Reading an antibody interface on a DsrE/DsrF-like protein

The surface this antibody Fv covers on its target, a DsrE/DsrF-like family protein, is made mostly of helices and loops. It is rich in glutamate, with a hydrophobic patch of isoleucine and leucine. Nothing here is measured: the complexes are computed, and so are the binding effects judged from them.

Target: MMGKLFVVATYGADDPNRATLAFLAAKAAKENGDDVELFLMNDAVLLAREGVAKNIQGVGLAPFPELLEILQILEVPILICKPCAEARGMTEEDLVEGAEMSGMYDLAEKAVESSVLSI

Starting design: VH: EVQLQQSGPELVKPGASVKVSCKASGYDFTKYRMYWVKQNHGESLEWIAYILVKRGRPFYNQKFQGKATVTLDKSSSTAFMHLNSLTSEDSAVYYCARGRGTLGFWGQGTLVTVSA VL: QAVVTQESALTTSPGETVTLTCRSSTGAVTNRHYVNWVQEKPDHLFSGLIGVLNKRNPGVPARFSGSLTGDKAVLTITGAQTEDEAIYFCALRLPGQVVFGGGTKLTVL

This is the structural model for those sequences.
């Protein structure tokens, strides 16, 4: 049976391990056959900015750029907090493949409908 | 409805160039990759290239490096493949296909015939 | 360079279950290869049947299923129909490349 997991990430370069673990959790759930979406907020929004992933490396974890590409290929939706992104100077044109702007109403709706994992 | 409409058949002489177009509709053109595939006479398929539509960044099969050039016009949601220095070995049907992890939608094919 | 191998031809009958296989020269086919199955019907009509993680594309009949069995990818047609007569390609994604199998011509008599 397909489950529904909503992964909420709040760390970017400020905590490369947590950033990477959020993407690993999404990958694992998708590979297990679950319906998965990833929501980035606060500093995590920068993980979806073109050119940033190559600078993210956790201790003892797979390289972040490889995980981002895997989630893109697996077509896991990567939603980001628009106000958080705009405050950091990001635009739609800055987003990596598979990422799109979203907001708190979408976050709340999806969280109510899903099992939520916040990292 | 997702559709990929390719340009019509080409009959060209050796040494010429051809530009195949692939117009996309029914989806956000920038959310996916566009693949280009060659179908040889024996019905085998070869991947030529794909392009990350969002940034316009192509990736080529090494075999087609220098032979094929892929480009985009985002304003018309159209992908292009340019083949240069054509020989009889380039005679084939060429397809565009939309994908990222799934090659679900294909164009109707463009027959390129290289004849003296 | 990776070589992807499929049966060149298979024959089945309406109502029978048929399996098509897809092997890689580089080793076992796994979820990391993001296997796709593509159908070519007569007159160069291509469509994707199965996407990554063996997900059936929208509109594809439930009789088509993909799996990973042993070291190979498998397309199963449960209860083949005459309209399933086609050529079936698998495609593997490897770093920096996409490799198609040689295709299996399925005849339904």
């Amino acid at each position: 049976m397909m489950g529904k997991l909503f992964v909420v990430a709040t760390y970017g370069a400020d905590d490369p391990n947590r950033a990477t673990l959020a993407f690993l959790a999404a990958k694992a759930a998708k590979e297990n056959g679950d319906d998965v979406e990833l929501f980035l907020m606060n500093d995590a929004v920068l993980l979806a900015r073109e050119g940033v992933a190559k600078n993210i490396q956790g201790v003892g974890l797979a390289p972040f750029p490889e995980l981002l590409e895997i989630l893109q290929i697996l077509e896991v939706p990567i939603l980001i907090c628009k106000p958080c992104a705009e405050a950091r100077g990001m635009t739609e044109e800055d987003l990596v493949e598979g990422a799109e702007m979203s907001g708190m109403y979408d976050l709340a709706e999806k969280a109510v409908e899903s099992s939520v994992l916040s990292i | 409805e997702v559709q990929l409409q390719q340009s019509g058949p080409e009959l060209v002489k050796p040494g010429a160039s051809v530009k195949v177009s692939c117009k996309a509709s029914g989806y956000d053109f920038t959310k996916y990759r566009m693949y280009w595939v060659k179908q040889n006479h024996g019905e085998s398929l070869e991947w030529i290239a794909y392009i990350l539509v969002k940034r316009g960044r192509p990736f080529y099969n090494q075999k087609f490096q220098g032979k094929a050039t892929v480009t985009l016009d985002k304003s018309s949601s159209t992908a292009f493949m340019h083949l240069n220095s054509l020989t009889s070995e380039d005679s084939a049907v060429y397809y565009c296909a939309r994908g990222r992890g799934t090659l679900g939608f294909w164009g109707q094919g463009t027959l390129v015939t290289v004849s003296a | 360079q990776a070589v992807v191998t499929q049966e060149s031809a298979l024959t089945t009958s309406p109502g029978e279950t048929v399996t098509l296989t897809c092997r890689s020269s580089t080793g076992a086919v796994t979820n990391r290869h993001y296997v796709n199955w593509v159908q070519e019907k007569p007159d160069h009509l291509f469509s994707g049947l199965i996407g990554v993680l063996n997900k059936r594309n929208p509109g594809v009949p439930a009789r088509f299923s993909g799996s990973l069995t042993g070291d190979k990818a498998v397309l199963t047609i449960t209860g083949a129909q005459t309209e399933d007569e086609a050529i079936y390609f698998c495609a593997l994604r490897l770093p920096g490349q996409v490799v198609f199998g040689g295709g299996t011509k399925l005849t339904v008599l």

H: and L: mark the binder's heavy and light chains, each numbered sequentially, and residues without a prefix belong to the target. Each mutant is compared with the parent sequence, the best design up to that point.

In CDR-H3, the backbone of H:G101 hydrogen-bonds to E75. Is H:G101D predicted to bind better, worse or the same?

Result: Far worse. No reliable pose emerges. Aspartate may both crowd a spot where glycine has no side chain and repel E75.

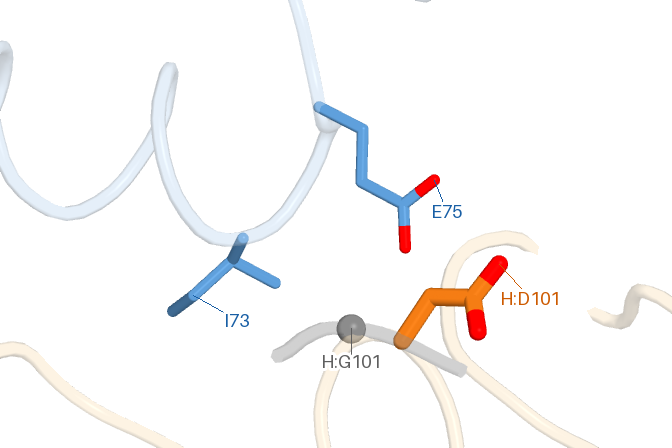
H:G101D beside I73 and E75, with the old residue gray, the new one orange and the target blue. These views use one predicted model apiece and draw its polar contacts as dashes; the discussion ignores those that don't recur across predictions.

L:P95, in CDR-L3, has no lasting contact with the target. Going by predicted binding, do we keep or toss L:P95I?

Result: Either, as binding looks about the same. Isoleucine rests against E69, but a hydrocarbon probably gains little beside a charged residue. We stay with proline.

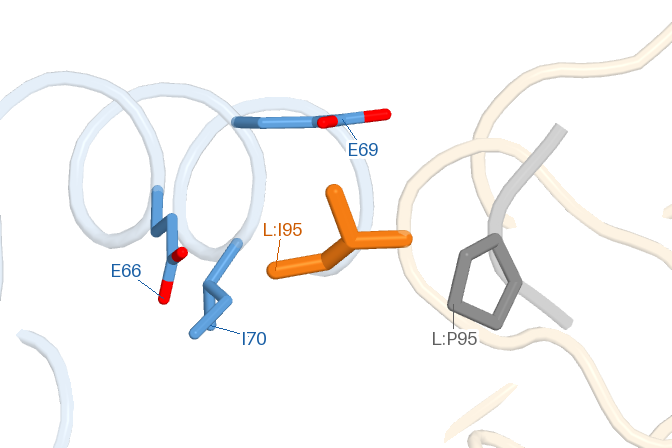
L:P95I with E66, E69 and I70.

H:K54, in CDR-H2, hydrogen-bonds to the E92 backbone and lies against L95, while L:Y34, in CDR-L1, covers I73 and L74. Is H:K54W/L:Y34E deleterious to predicted binding?

Result: Yes, severely. The complex cannot be modelled with confidence. Losing lysine's hydrogen bond or putting a charge on the hydrophobic patch could each be responsible.

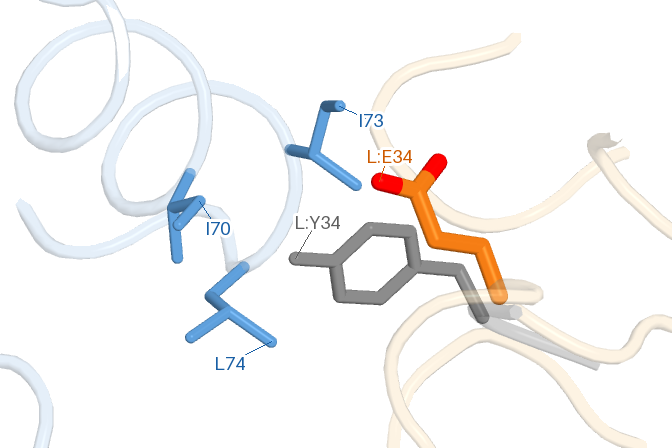
L:Y34E overlaid on the parent's pose, with I70, I73 and L74.

H:R100, in CDR-H3, hydrogen-bonds to the Q72 backbone and presses against Q72 and E97. Does H:R100K improve predicted binding, weaken it or leave it alone?

Result: It stays about the same, and we retain arginine. Lysine lies against E75, H:R33 gains bonds to E69 and Q72, and H:Y50 bonds to E69. Meanwhile H:K31 loses E100 and L:Y34 loses I73. With the positive charge preserved, these shifts seem to balance.

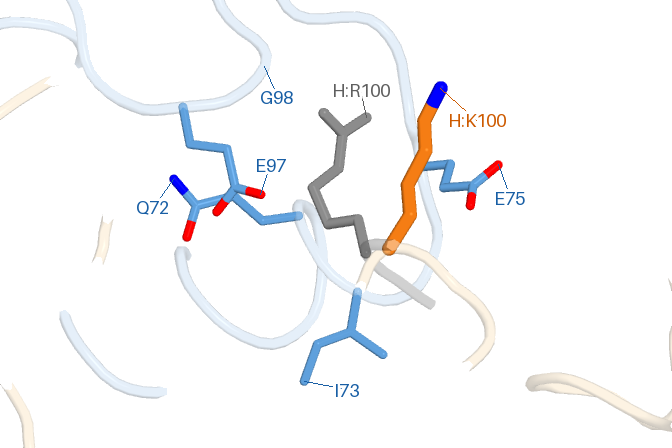
H:R100K with Q72, E75 and E97.

H:T102, in CDR-H3, grazes E75, and L:V52, in CDR-L2, sits against L74. For predicted binding, is H:T102I/L:V52L one to keep or toss?

Result: Toss; it is far worse, with no dependable pose. A longer side chain may not fit at one of these sites, though we cannot tell which.

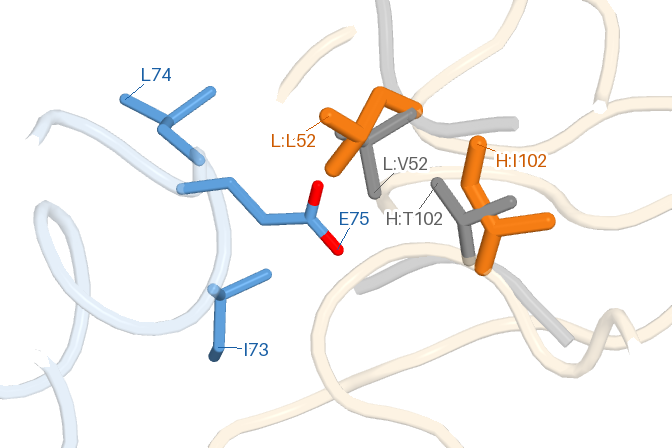
H:T102I/L:V52L with I73, L74 and E75.

Return to H:G101 and its backbone bond to E75. Is H:G101W expected to harm binding?

Result: Yes, greatly. Again there is no trustworthy pose. Tryptophan is uncharged, so this suggests that room is limited here.

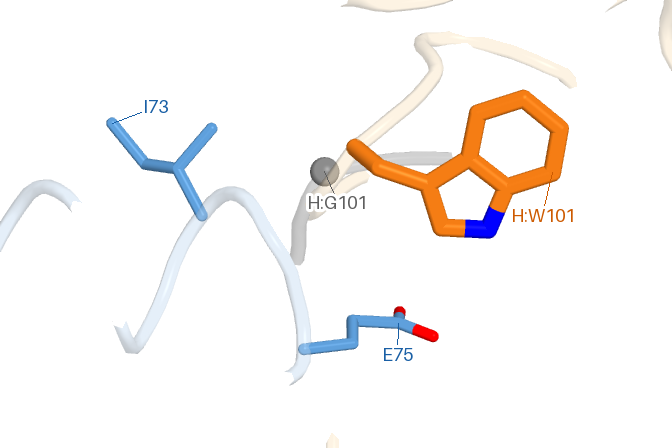
H:G101W with I73 and E75.

Now take H:R100, against Q72 and E97, together with H:G101, bonded to E75. Is H:R100K/H:G101L modelled as better, worse or the same?

Result: Far worse, with no settled pose. Since H:R100K alone is neutral, leucine's bulk is the likely cause.

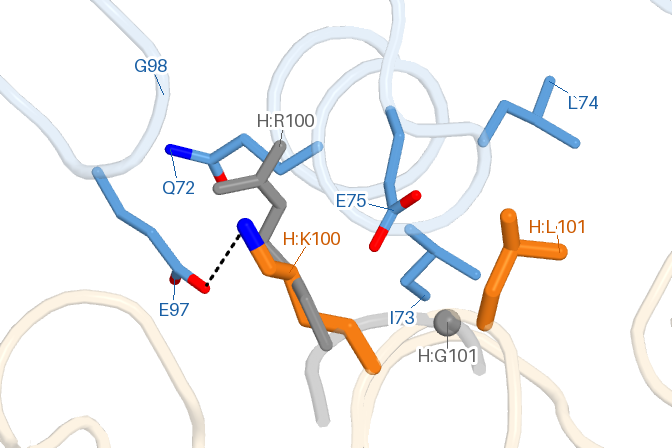
H:R100K/H:G101L with Q72, I73, E75 and E97.

H:G104, in CDR-H3, makes no consistent contact with the target. On predicted binding, should we keep or toss H:G104R?

Result: Keep; binding improves, and this becomes the parent sequence. Arginine makes no steady contact either, but H:R55 gains a salt bridge to E50 and a hydrogen bond to the D94 backbone. The contacts do not explain how, though a shift in loop shape or overall charge is possible.

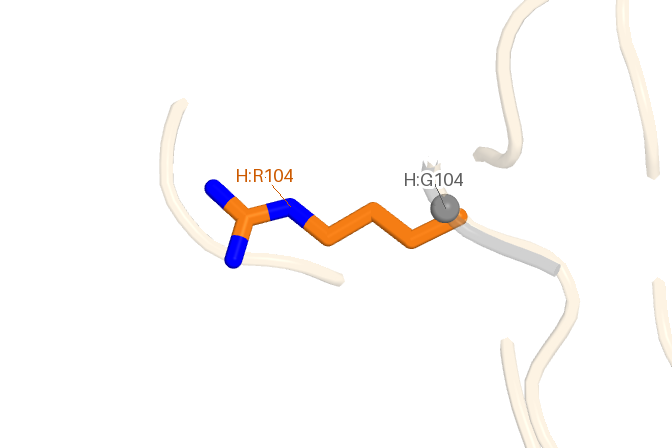
H:G104R, with no target residue near enough to draw.

In this parent, H:K54 forms a salt bridge with E92, bonds to its backbone and touches L95. Is H:K54S detrimental to predicted binding?

Result: Yes, plainly. Serine only brushes E97, while H:R55 loses its D94 bond and H:R57 its bridge to E50. Lysine's reach and charge probably hold this loop against the target.

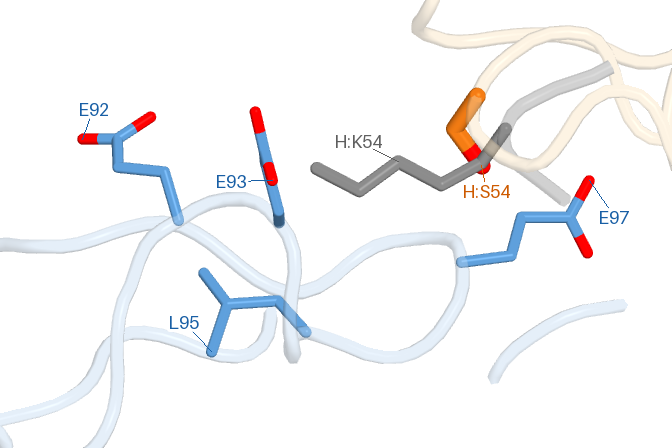
H:K54S with E92, L95 and E97.

H:R57, in CDR-H2, pairs with E50 in a salt bridge. Would H:R57E be predicted to bind better, worse or the same?

Result: Better, so we carry it forward. Glutamate makes no lasting target contact, and H:R55 loses its D94 bond, so the contacts leave the gain unexplained. An exposed salt bridge can be worth little, and reducing the crowd of positive charges in this loop may help.

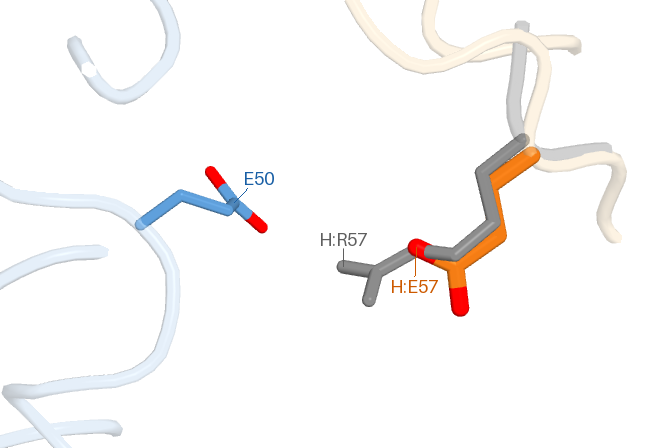
H:R57E with E50.

H:R100 now bonds to the Q72 backbone and lies against E75 and E97. Judging by the prediction, keep or toss H:R100D?

Result: Toss; binding is far worse. Aspartate sits near the like-charged E75, and H:K54 slips off L95. H:R33 gains bonds to E69 and Q72, and L:Y34 reaches I70, without making up the loss. Since lysine is tolerated, positive charge seems to be what suits this site.

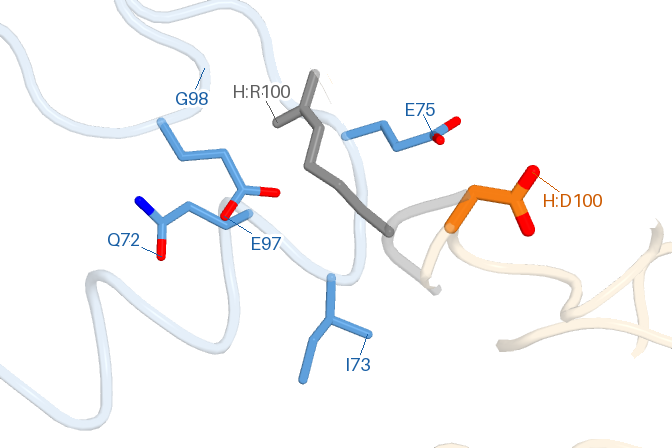
H:R100D with Q72, E75 and E97.

In CDR-H2, H:L52 just skims E97, while H:R55 bridges to E50 and bonds to the E93 backbone. Is H:L52K/H:R55S deleterious to computed binding?

Result: No, it is advantageous and becomes the parent sequence. H:K52 and H:R33 both form salt bridges with E69, while H:S55 keeps only a faint contact with E50. H:K54 trades packing against L95 for a hydrogen bond to its backbone. Positive charge may be better spent near E69 than near E50, but neither change is tested alone.

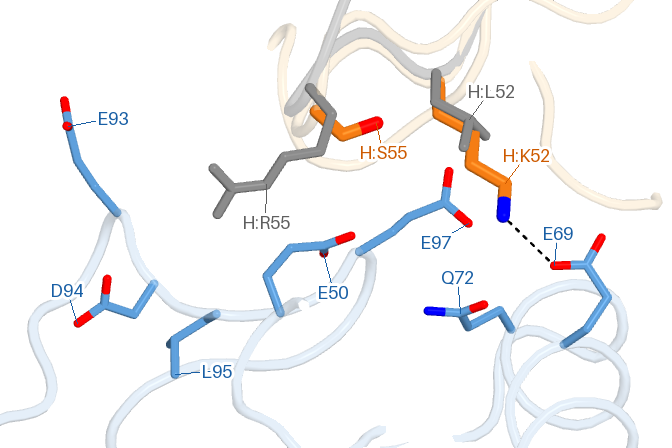
H:L52K/H:R55S with E50, E69, E93 and E97.

H:G101 now shares a backbone-to-backbone hydrogen bond with I73, which L:R93 of CDR-L3 also leans on. Is the prediction for H:G101Q/L:R93P better, worse or the same?

Result: Far worse. Glutamine packs against I73 and E75 without that bond, proline loses touch with the target, and H:R100 leaves E75. Either change could be disturbing the fit around I73.

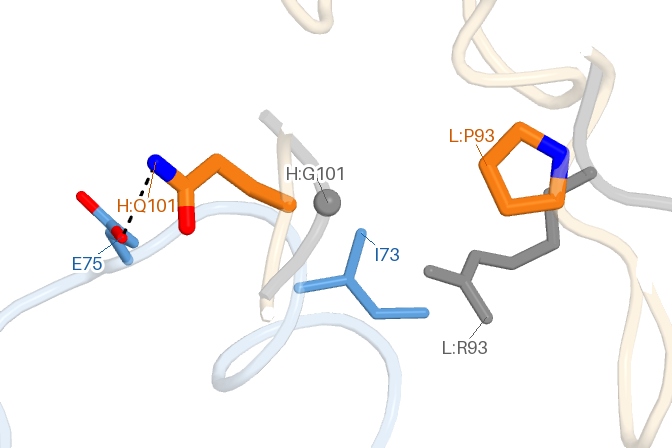
H:G101Q/L:R93P with I73 and E75.

Consider H:G101 and its I73 bond on their own. For expected binding, do we keep or toss H:G101S?

Result: Either; binding is about unchanged, so glycine stays. Serine gives up the I73 bond but packs against E75 and hydrogen-bonds to it through both backbone and side chain, while H:R100 gains a bridge to E97. It is apparently small enough to fit.

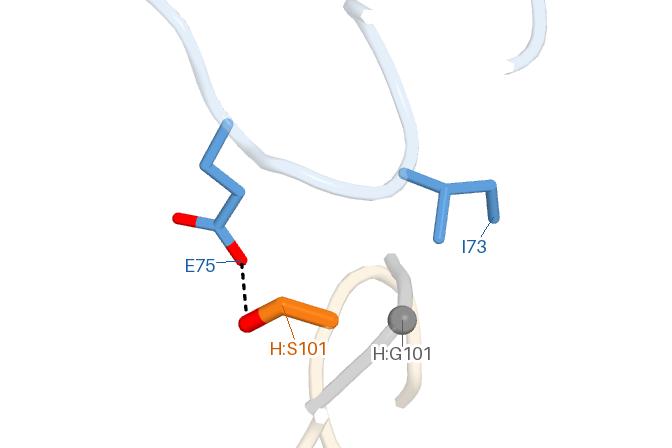
H:G101S with I73 and E75.

H:K31, in CDR-H1, bridges to E100, and H:G101 bonds to I73. Does H:K31R/H:G101R hurt predicted binding?

Result: Yes, plainly. H:R31 keeps the bridge. H:R101 contacts L74 and bonds to E75, but comes near the like-charged K30. H:R100 and L:R93 gain salt bridges and L:V52 moves to I73, yet L:Y34 and L:V52 lose L74, and L:R93 loses I73. Bulk at H:101 may be unseating the light chain, although the two changes are not separated.

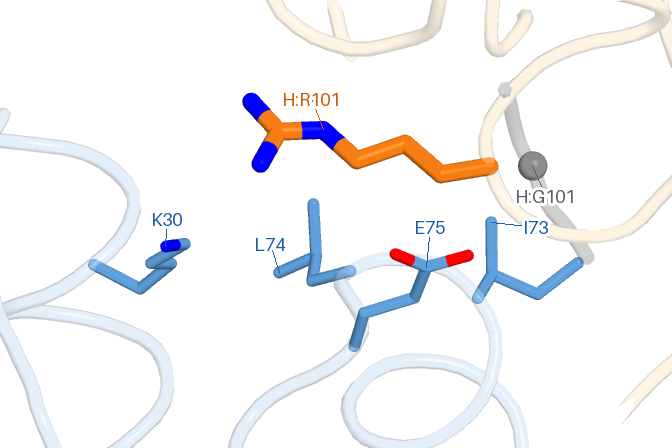
H:G101R with K30, L74 and E75.

The best design overall is H:L52K/H:R55S/H:R57E/H:G104R. It has a confidently modelled interface and is predicted to bind far better than the start.

Final design: VH: EVQLQQSGPELVKPGASVKVSCKASGYDFTKYRMYWVKQNHGESLEWIAYIKVKSGEPFYNQKFQGKATVTLDKSSSTAFMHLNSLTSEDSAVYYCARGRGTLRFWGQGTLVTVSA VL: QAVVTQESALTTSPGETVTLTCRSSTGAVTNRHYVNWVQEKPDHLFSGLIGVLNKRNPGVPARFSGSLTGDKAVLTITGAQTEDEAIYFCALRLPGQVVFGGGTKLTVL

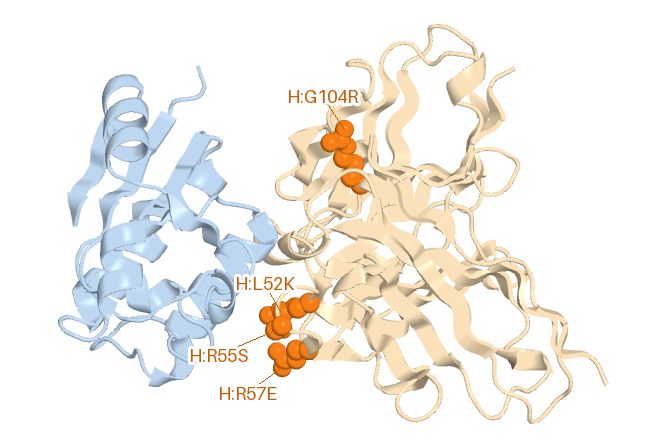
The final complex, with the target pale blue, the binder pale orange and the changed side chains as orange spheres.

What does this target want from a binder? The predictions favor long, positive side chains facing its acidic surface: H:K31 at E100, H:R33 at E69 and E97, H:K52 at E69, H:K54 at the E92 and L95 backbone, and arginine or lysine at H:100 near E75. They favor glycine or serine at H:101, and keeping the packing of L:Y34, L:V52, L:L53 and L:R93 over I73 and L74. Arginine at H:104 and glutamate at H:57 help without steady target contact, and the salt bridges to E50 appear dispensable.

The predictions argue against an acid at H:100, against shortening H:K54 to serine, and against anything tried at H:101 that is larger than serine.